The target is a phosphoserine phosphatase from Actinomycetota.

Target sequence: MLVEGADLDKLQASVMDVAAQEEIDVAIQPHDLSRRSSRLVVLDVDSTLIRNEVIDLLGAEAGHRDAVAYLTERAMLGEIDYVDALKERVALLKGAKEDIIERAISKMILTAGGRTFIRTLKRLGYKVAIISGGFAPFTDHLARELDLDHAYSNTLQVVDGVLTGEVEGEIIDADRKATLLEDIALREGIPLEQTVAIGDGANDLPMLKKAGLGIAFNAKPALREAADTALNVPYLDAILFMLGVSREEVEAADALDTNFQ

Starting nanobody, numbered sequentially along the chain: QVQLQESGGGLVQAGGSLRLSCAVSGSFRSILVMDWYRQAPGKQRELVASLLSSGNAIYADSVKGRFTITRDNAKNTVYLQMNSLKPEDTAVYYCHAFLRGSDSDDRAESYWGQGTQVTVSS

Folding the sequences together gives this model.
């Protein structure tokens, strides 16, 4: 949704054009979900909340841009196992000074409408969480910037200010994302039927299936076919329309954002 | 100009072994990734094995434990040792390198060999 003055009729028309072209199910809100009201939204980070892949940003700062991006592409196409590809991309960072992390964070670009999307949800009393196959410094930054309720990600190992090329602990794979969504819902006292999950990649599918409503956002064809619904537009806040959020509610959130700038 | 030359393909009975070689020649600055792909008739080209600049190797599930990718840095040559071959391994095998050529300042590009036929008879 183009919140700051976008005509809802124009947005609906644009969404319907995309739906017709992509064979996607465009639902404002499923009847059952509407009756129970969504209360938790969980987003993937890379290529969903932000326009970037965090590992690619790190790779660029470490002087390994091409190799990391190549492996990222192979993993997204399913040619390489996700966990193996993650480990190998992180291994390429071995020896880099940790200051590449802050430089990479400075290069993150929020998806258009992302700030409006989060602010509107929080004003309406939603809990908002991110679960990322990326890394804690990035998700911590986003959580502070957007006042998120929960953030989960992998941990890059740093020793004496240098990246070791290792990931600490258990890696967040597709099944782990689904488990984490369920854990967040339990801790918040929110039934799964009242959860929404949003992602773009194959590693999000179990999470999208676990949620009461799974939305594929600018996703690969396989995920679009398997998700409850899909949206292929450049604006993340278009999802508010699918959740039944009125134009007036979105405009009120924008007015508050402007006053706090 | 960069060239990739495969060798070592051929006909082998099921359960047998072959070793493919791919030599990279020409003018280049750095090799980032060296791979083997294969394409069976009527199928899409698929990744078989990757040898990364880290020294680690990644394998397709269908070949894990049977195939081994290695590299001789002095010769700029990558090898694919294929053991316990199955009829399903029959395909044209392509060497691929992701590398920076001498005339490419900041960008790596893909280079492909011509392919070598591997046929596994039952």
């Amino acid at each position: 949704m183009l919140v700051e003055g976008a005509d809802l009729d124009k947005l609906q028309a644009s969404v319907m054009d995309v739906a017709a072209q992509e064979e996607i199910d465009v639902a404002i809100q499923p009847h059952d979900l509407s009756r129970r009201s969504s209360r938790l939204v969980v987003l993937d980070v890379d290529s969903t909340l932000i326009r970037n892949e965090v590992i690619d940003l790190l790779g660029a700062e470490a002087g390994h841009r091409d190799a990391v991006a190549y492996l990222t592409e192979r993993a997204m196409l399913g040619e390489i196992d996700y966990v193996d590809a993650l480990k190998e991309r992180v291994a390429l960072l071995k020896g880099a000074k940790e200051d590449i992390i802050e430089r990479a964070i400075s290069k993150m670009i929020l998806t258009a409408g992302g700030r409006t999307f989060i602010r509107t949800l929080k004003r309406l009393g939603y809990k908002v969480a991110i679960i990322s196959g990326g890394f804690a410094p990035f998700t911590d930054h986003l959580a502070r910037e957007l006042d998120l309720d929960h953030a989960y990600s992998n941990t890059l190992q740093v020793v004496d200010g240098v990246l070791t090329g290792e990931v600490e602990g258990e890696i967040i794979d597709a099944d782990r994302k689904a488990t984490l969504l369920e854990d967040i819902a339990l801790r918040e006292g929110i039934p799964l039927e009242q959860t929404v999950a949003i992602g773009d990649g194959a590693n999000d599918l179990p999470m999208l299936k676990k949620a009461g409503l799974g939305i594929a956002f600018n996703a690969k064809p396989a995920l679009r076919e398997a998700a409850d619904t899909a949206l292929n537009v450049p604006y993340l806040d278009a999802i508010l329309f699918m959740l039944g959020v009125s134009r007036e509610e979105v405009e009120a959130a924008d007015a508050l954002d402007t006053n706090f700038q | 100009q960069v060239q990739l030359q495969e060798s070592g393909g051929g006909l082998v009975q099921a359960g047998g072994s072959l070793r493919l070689s791919c030599a990279v020649s020409g003018s280049f600055r750095s090799i980032l990734v060296m791979d083997w792909y294969r394409q069976a008739p009527g199928k899409q080209r698929e990744l078989v094995a990757s040898l990364l600049s880290s020294g680690n190797a990644i394998y397709a599930d269908s070949v894990k434990g049977r195939f081994t990718i290695t590299r001789d840095n002095a010769k700029n040559t990558v090898y694919l040792q294929m053991n316990s071959l199955k009829p399903e391994d029959t395909a044209v095998y392509y060497c691929h390198a992701f590398l920076r050529g001498s005339d490419s300042d900041d960008r790596a590009e893909s280079y492909w060999g011509q392919g070598t036929q591997v046929t596994v008879s039952s």

All structures and binding effects here are computed, and none is a measurement.

A108Q is predicted to bind worse than the starting design. The binder's A108, in CDR3, sits against target D66 and hydrogen-bonds to it through the backbone. With glutamine, the model cannot place the binder reliably. A longer side chain may disturb that close approach, so alanine stays.

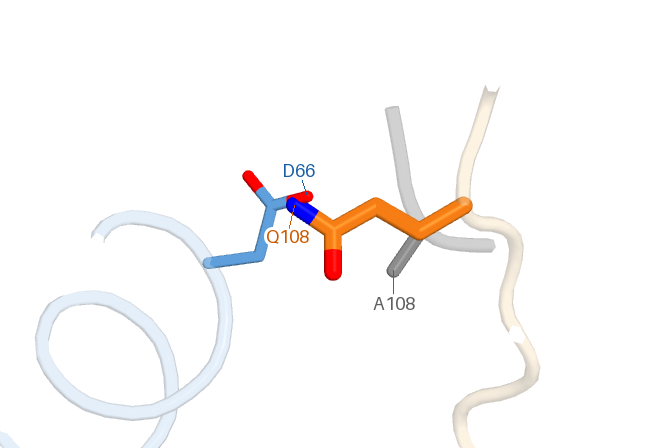
A108Q near target D66, overlaid on the earlier design's pose, with the old side chain gray, the new one orange and the target blue. In every panel, a dashed line is a polar contact in that particular model; only those that persist from model to model count as bonds in the text.

The calculations indicate that D106A+A108G disfavors complex formation. The binder's D106, also in CDR3, only grazes target D66, while glycine at 108 removes the methyl group resting on it. No dependable pose emerges. Lost packing and a floppier loop are plausible causes, but the two mutations cannot be separated, and neither is kept.

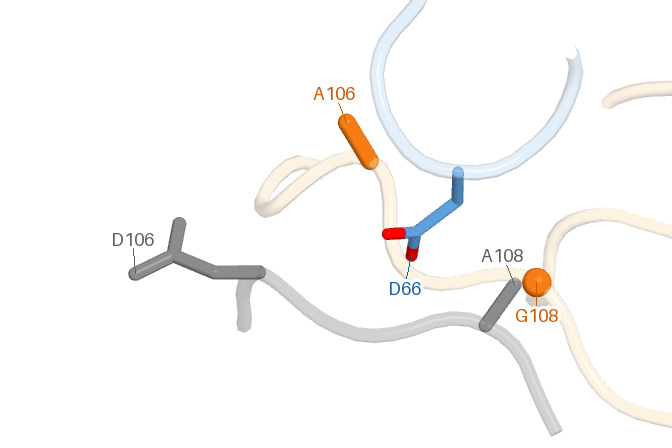
D106A+A108G beside target D66.

Relative to the starting design, V33P+I58M+D106L is expected to bind worse. The binder's V33 in CDR1 contacts target Y70, and its I58 in CDR2 lies against target I80 and E88. Proline restricts the backbone, methionine is more flexible than isoleucine, and leucine removes the charge at 106. Any of these could matter, and the pose is too uncertain to say which. All are dropped.

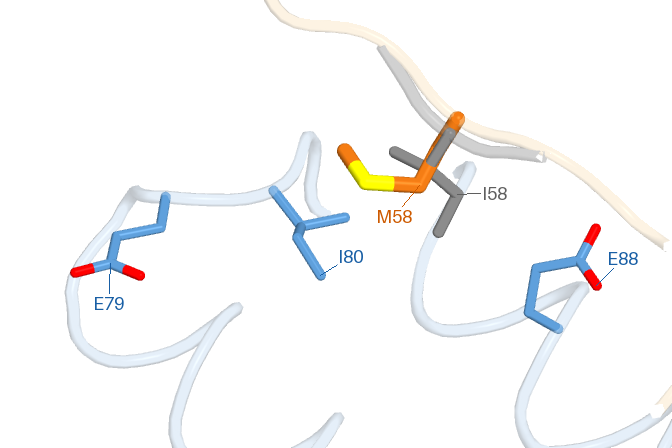
I58M overlaid on the earlier design's pose, with target E79, I80 and E88.

N56G is predicted to bind better than the starting design. The CDR2 asparagine touches and hydrogen-bonds to target E88, whereas glycine hardly reaches it. Meanwhile, the binder's I58 gains contact with target D84. Glycine may let the loop settle more comfortably, which could be worth more than an exposed hydrogen bond. This becomes the working design.

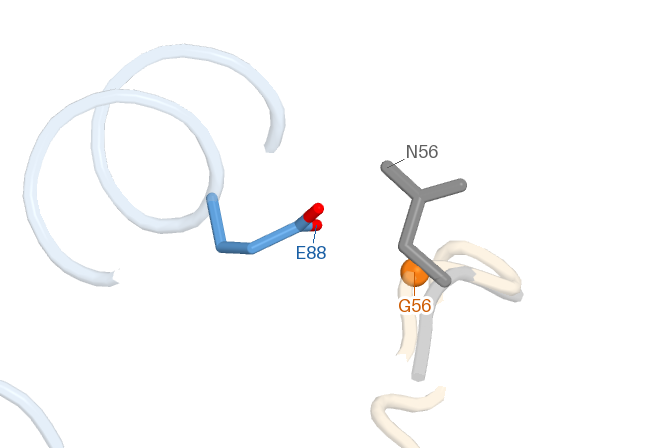
N56G beside target E88.

In the calculations, A108R strongly disfavors the complex. Arginine might look like a partner for target D66, but the binder no longer finds a convincing pose. As with glutamine, bulk may spoil the backbone's approach, and nearby target R65 could repel the added charge. The working design keeps A108.

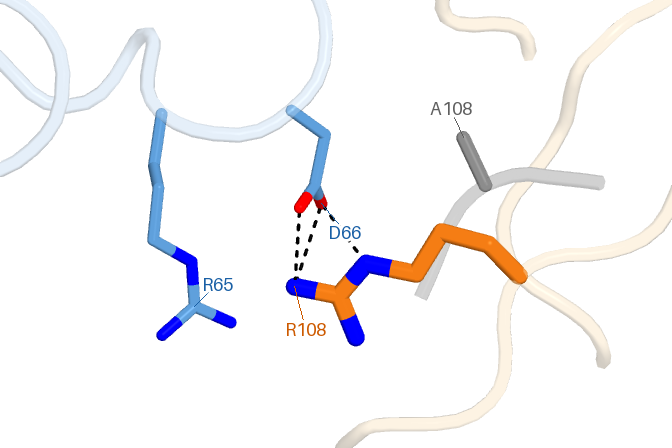
A108R with target R65 and D66.

Against the working design, L32M is expected to bind far worse. This CDR1 leucine only brushes target D66 and A67, yet methionine leaves the binder's placement unresolved. Such light contacts do not explain so large an effect. The mutation is discarded.

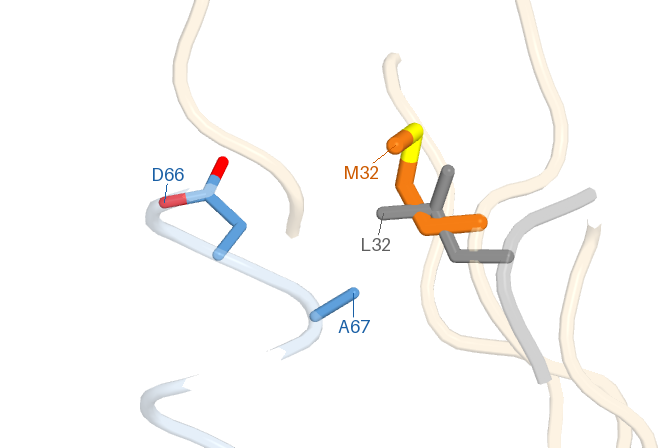
L32M with target D66 and A67.

L52F+S53I is predicted to bind worse than the working design. In CDR2, phenylalanine contacts target L71 and E88 just as leucine does, and position 53 remains barely within reach of target L92. Hydrogen bonds appear from binder S54 to target E88 and from binder R100 to the target's G63 backbone. However, binder Y37 loses a hydrogen bond to target E79, I58 leaves target E88, and K64 loses its salt bridge to target D84. The added bulk may shift the binder, and the pair is not kept.

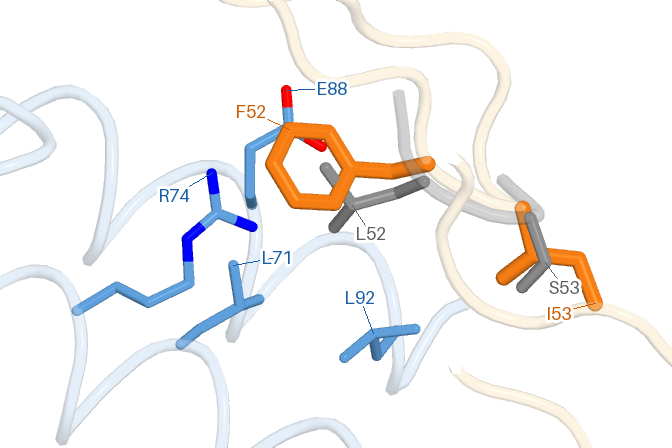
L52F+S53I with target L71, R74, E88 and L92.

The calculations suggest that L32E favors complex formation. Glutamate itself only skims target A67, and the gains lie elsewhere: binder D35 settles against target Y70, Y37 hydrogen-bonds to that same tyrosine, and L52 reaches target L92. Given the methionine result, this peripheral position may suit a charged side chain better than a greasy one. E32 joins the working design.

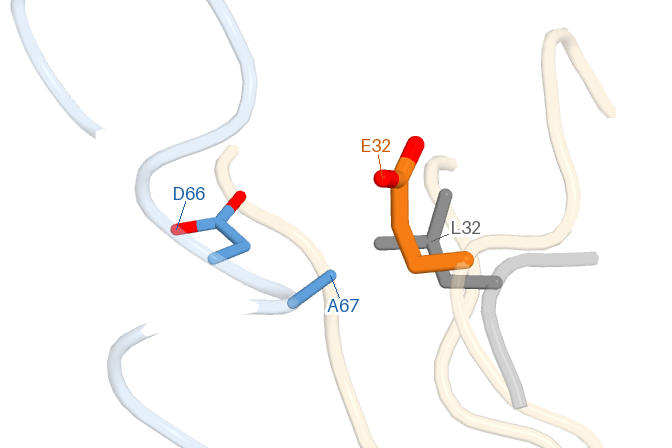
L32E with target D66 and A67.

Compared with the working design, L52Y+I58F has far weaker predicted binding. The binder's L52 rests on target L71 and L92, and its I58 on target L71, I80, D84 and E88. With aromatic rings at both positions, no trustworthy pose remains. Crowding on this shared patch is a reasonable guess, though neither ring can be blamed alone. Both are rejected.

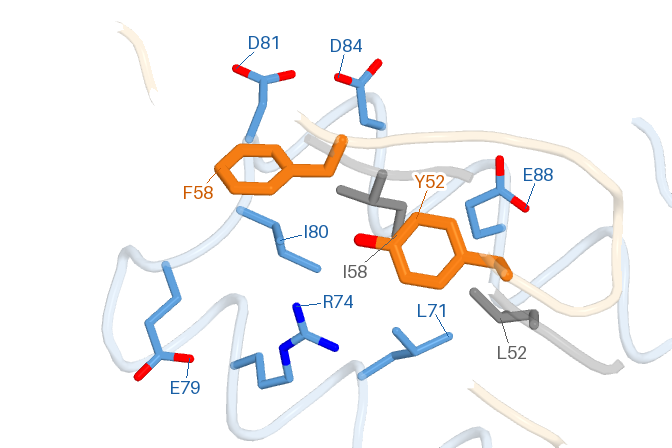
L52Y+I58F with target L71, R74, E79, I80, D81, D84 and E88.

V33T is predicted to bind far worse than the working design. The binder's valine lies against target A67 and Y70, and with threonine the model cannot settle on a pose. The two side chains have nearly the same shape, so the likely cost is putting a hydroxyl where a methyl group meets a nonpolar surface. Valine stays.

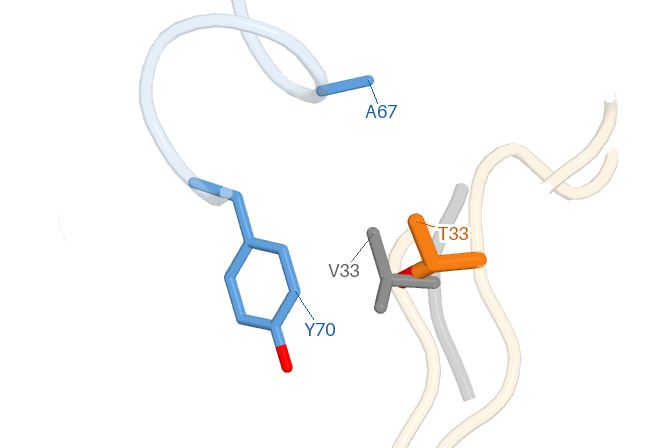
V33T with target A67 and Y70.

By the calculations, S54T+F98L+S104D favors complex formation. In CDR2, serine is only loosely near target E88 and L92, whereas threonine hydrogen-bonds to E88 and contacts A91 and L92, plausibly helped by its extra methyl. In CDR3, leucine at 98 keeps phenylalanine's contacts with target D66 and Y70 and adds A67. Position 104 has no lasting contact either way.

Elsewhere, binder E32 hydrogen-bonds to target H64 and binder D106 meets target G63. The binder's R100 trades its salt bridge with target D66 for a hydrogen bond to the G63 backbone. No single mutation can take the credit, and all three carry forward.

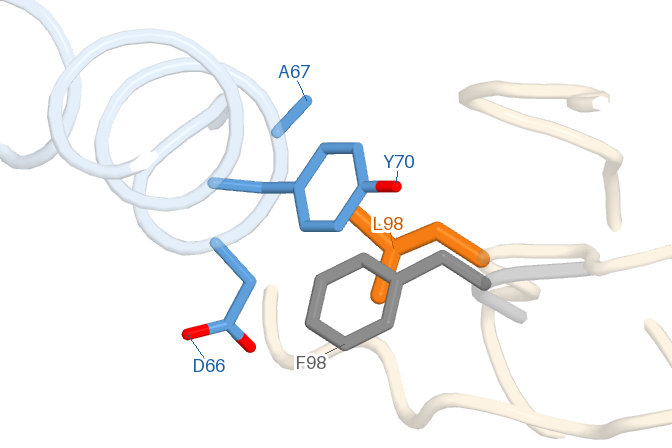
F98L with target D66, A67 and Y70.

Relative to the working design, T54M+R107K is expected to bind worse. Methionine still touches target L92 but gives up A91 and the hydrogen bond to E88. The binder's R107 in CDR3 forms a salt bridge with target D66 despite lying near the positive target R65, while lysine scarcely reaches D66. Binder R100 regains its bridge to D66 and V33 and I58 add contacts, but E32 loses target H64 and A67, and L98 loses A67. Either mutation could be responsible, and neither is kept.

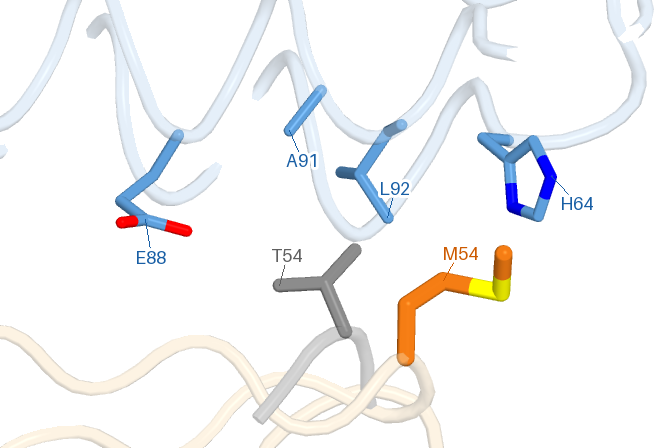
T54M with target H64, E88, A91 and L92.

A57T is predicted to bind about as well as the working design. Both side chains at this CDR2 position barely approach target E88, so the new hydroxyl apparently has little to engage. Alanine stays.

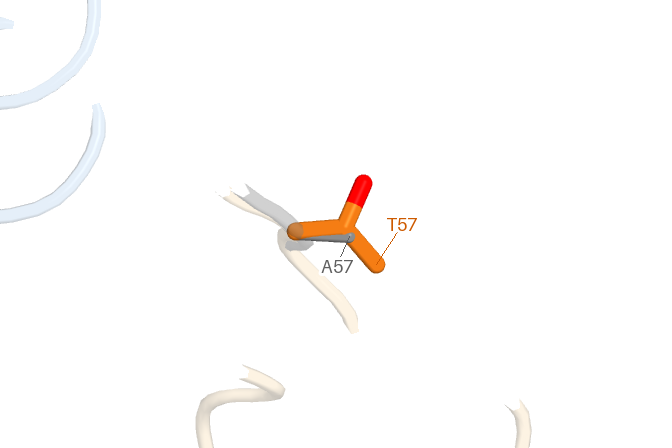
A57T, with no target residue close enough to draw.

The calculations find R29S roughly neutral for complex formation. Neither residue at this CDR1 position holds a contact with the target. Binder D106 picks up target R65, and binder D61 moves near the like-charged target D81, with no clear net effect. The working design is unchanged.

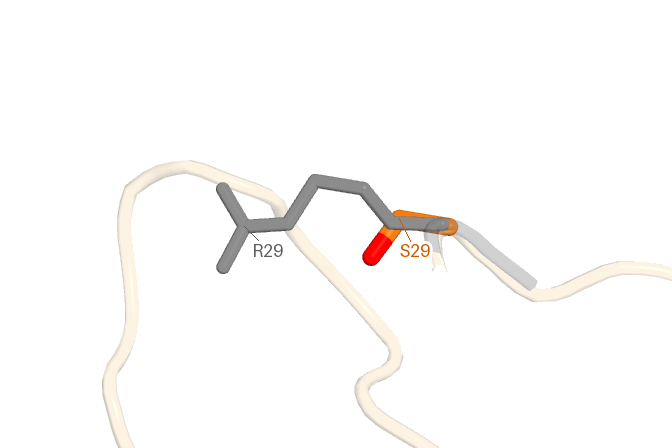
R29S, with no target residue near enough to show.

Against the working design, A108V has weaker predicted binding. Valine still touches target D66, but the backbone hydrogen bond is gone. Binder E32 also loses target H64 and A67, and L98 loses D66, although V33 and I58 gain contacts. Even a modest branch seems to hinder the backbone's approach, in line with the glutamine and arginine results. A108 is retained.

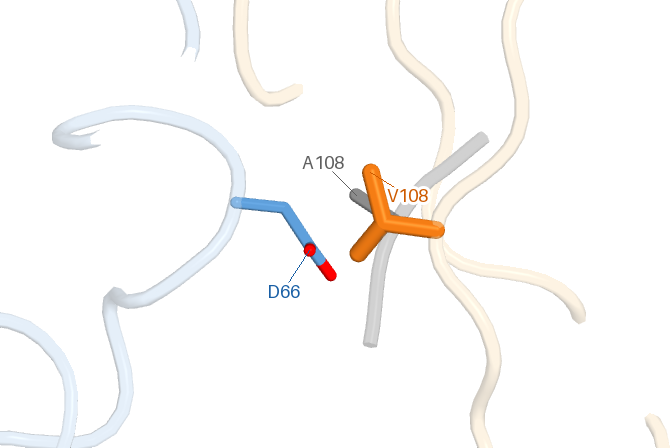
A108V beside target D66.

A57K is predicted to bind much like the working design. Lysine forms no salt bridge with target E88 and stays as marginal as alanine, while binder I58 loses contact with target D84. As with threonine, the side chain seems poorly placed to contribute, and it is not adopted.

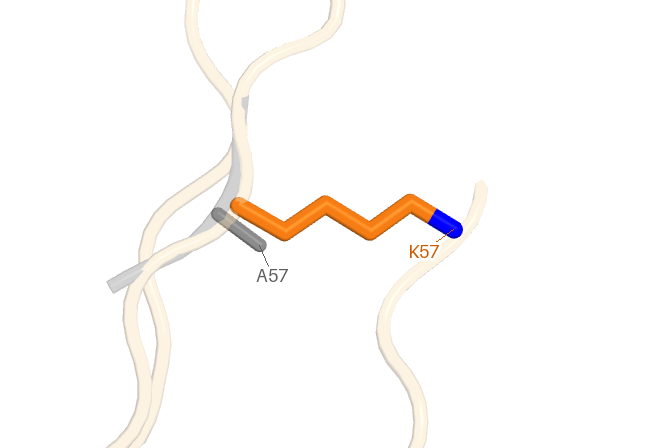
A57K, with no target residue within drawing range.

The calculations indicate that I58L+R100K favors complex formation. Leucine keeps isoleucine's contacts with target I80, D84 and E88 and adds A85, while lysine preserves arginine's hydrogen bond to the target's G63 backbone. Leucine's different branching may fit this surface better, though its effect is not isolated from lysine's. Both are kept.

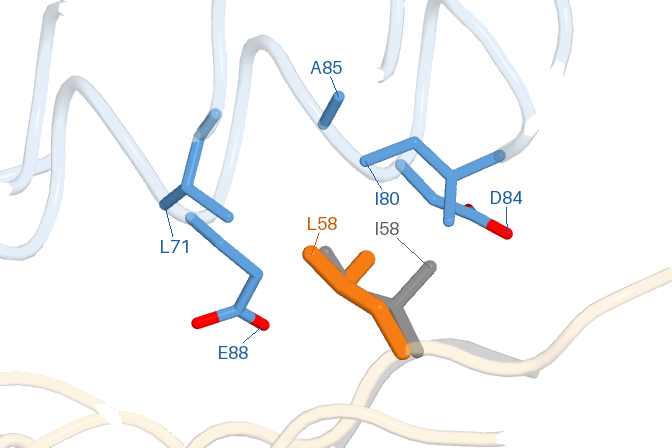
I58L with target L71, I80, D84, A85 and E88.

The best design overall carries L32E+S54T+N56G+I58L+F98L+R100K+S104D. It has a confidently modelled interface and is predicted to bind far better than the start.

Final sequence: QVQLQESGGGLVQAGGSLRLSCAVSGSFRSIEVMDWYRQAPGKQRELVASLLSTGGALYADSVKGRFTITRDNAKNTVYLQMNSLKPEDTAVYYCHALLKGSDDDDRAESYWGQGTQVTVSS

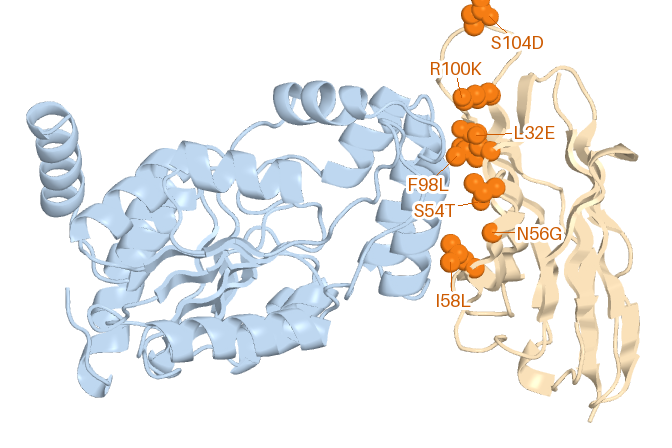
The whole final complex, with the target pale blue, the binder pale orange and side chains that differ from the start as orange spheres.

The predictions favor a binder that surrounds target Y70, with nonpolar V33 and L98 against it, H96 alongside, and hydrogen bonds from D35 and framework Y37. At target D66, they favor a small alanine at binder 108, whose backbone can hydrogen-bond, with R107 supplying a salt bridge. Nearby, the binder's charged E32 and K100 reach target H64 and the G63 backbone.

Along the target surface running from L71 and I80 to L92, the preferred binder residues are leucines at 52 and 58, a compact threonine at 54 and glycine at 56. Framework L47 meets target R74 and E79, and framework K64 pairs with target D84. Binder positions 29 and 57 appear to matter little.

The predictions argue against enlarging binder 108, making 33 polar or putting methionine at 32. Aromatics at 52 and 58 also look unfavorable, though they were tried only alongside other mutations.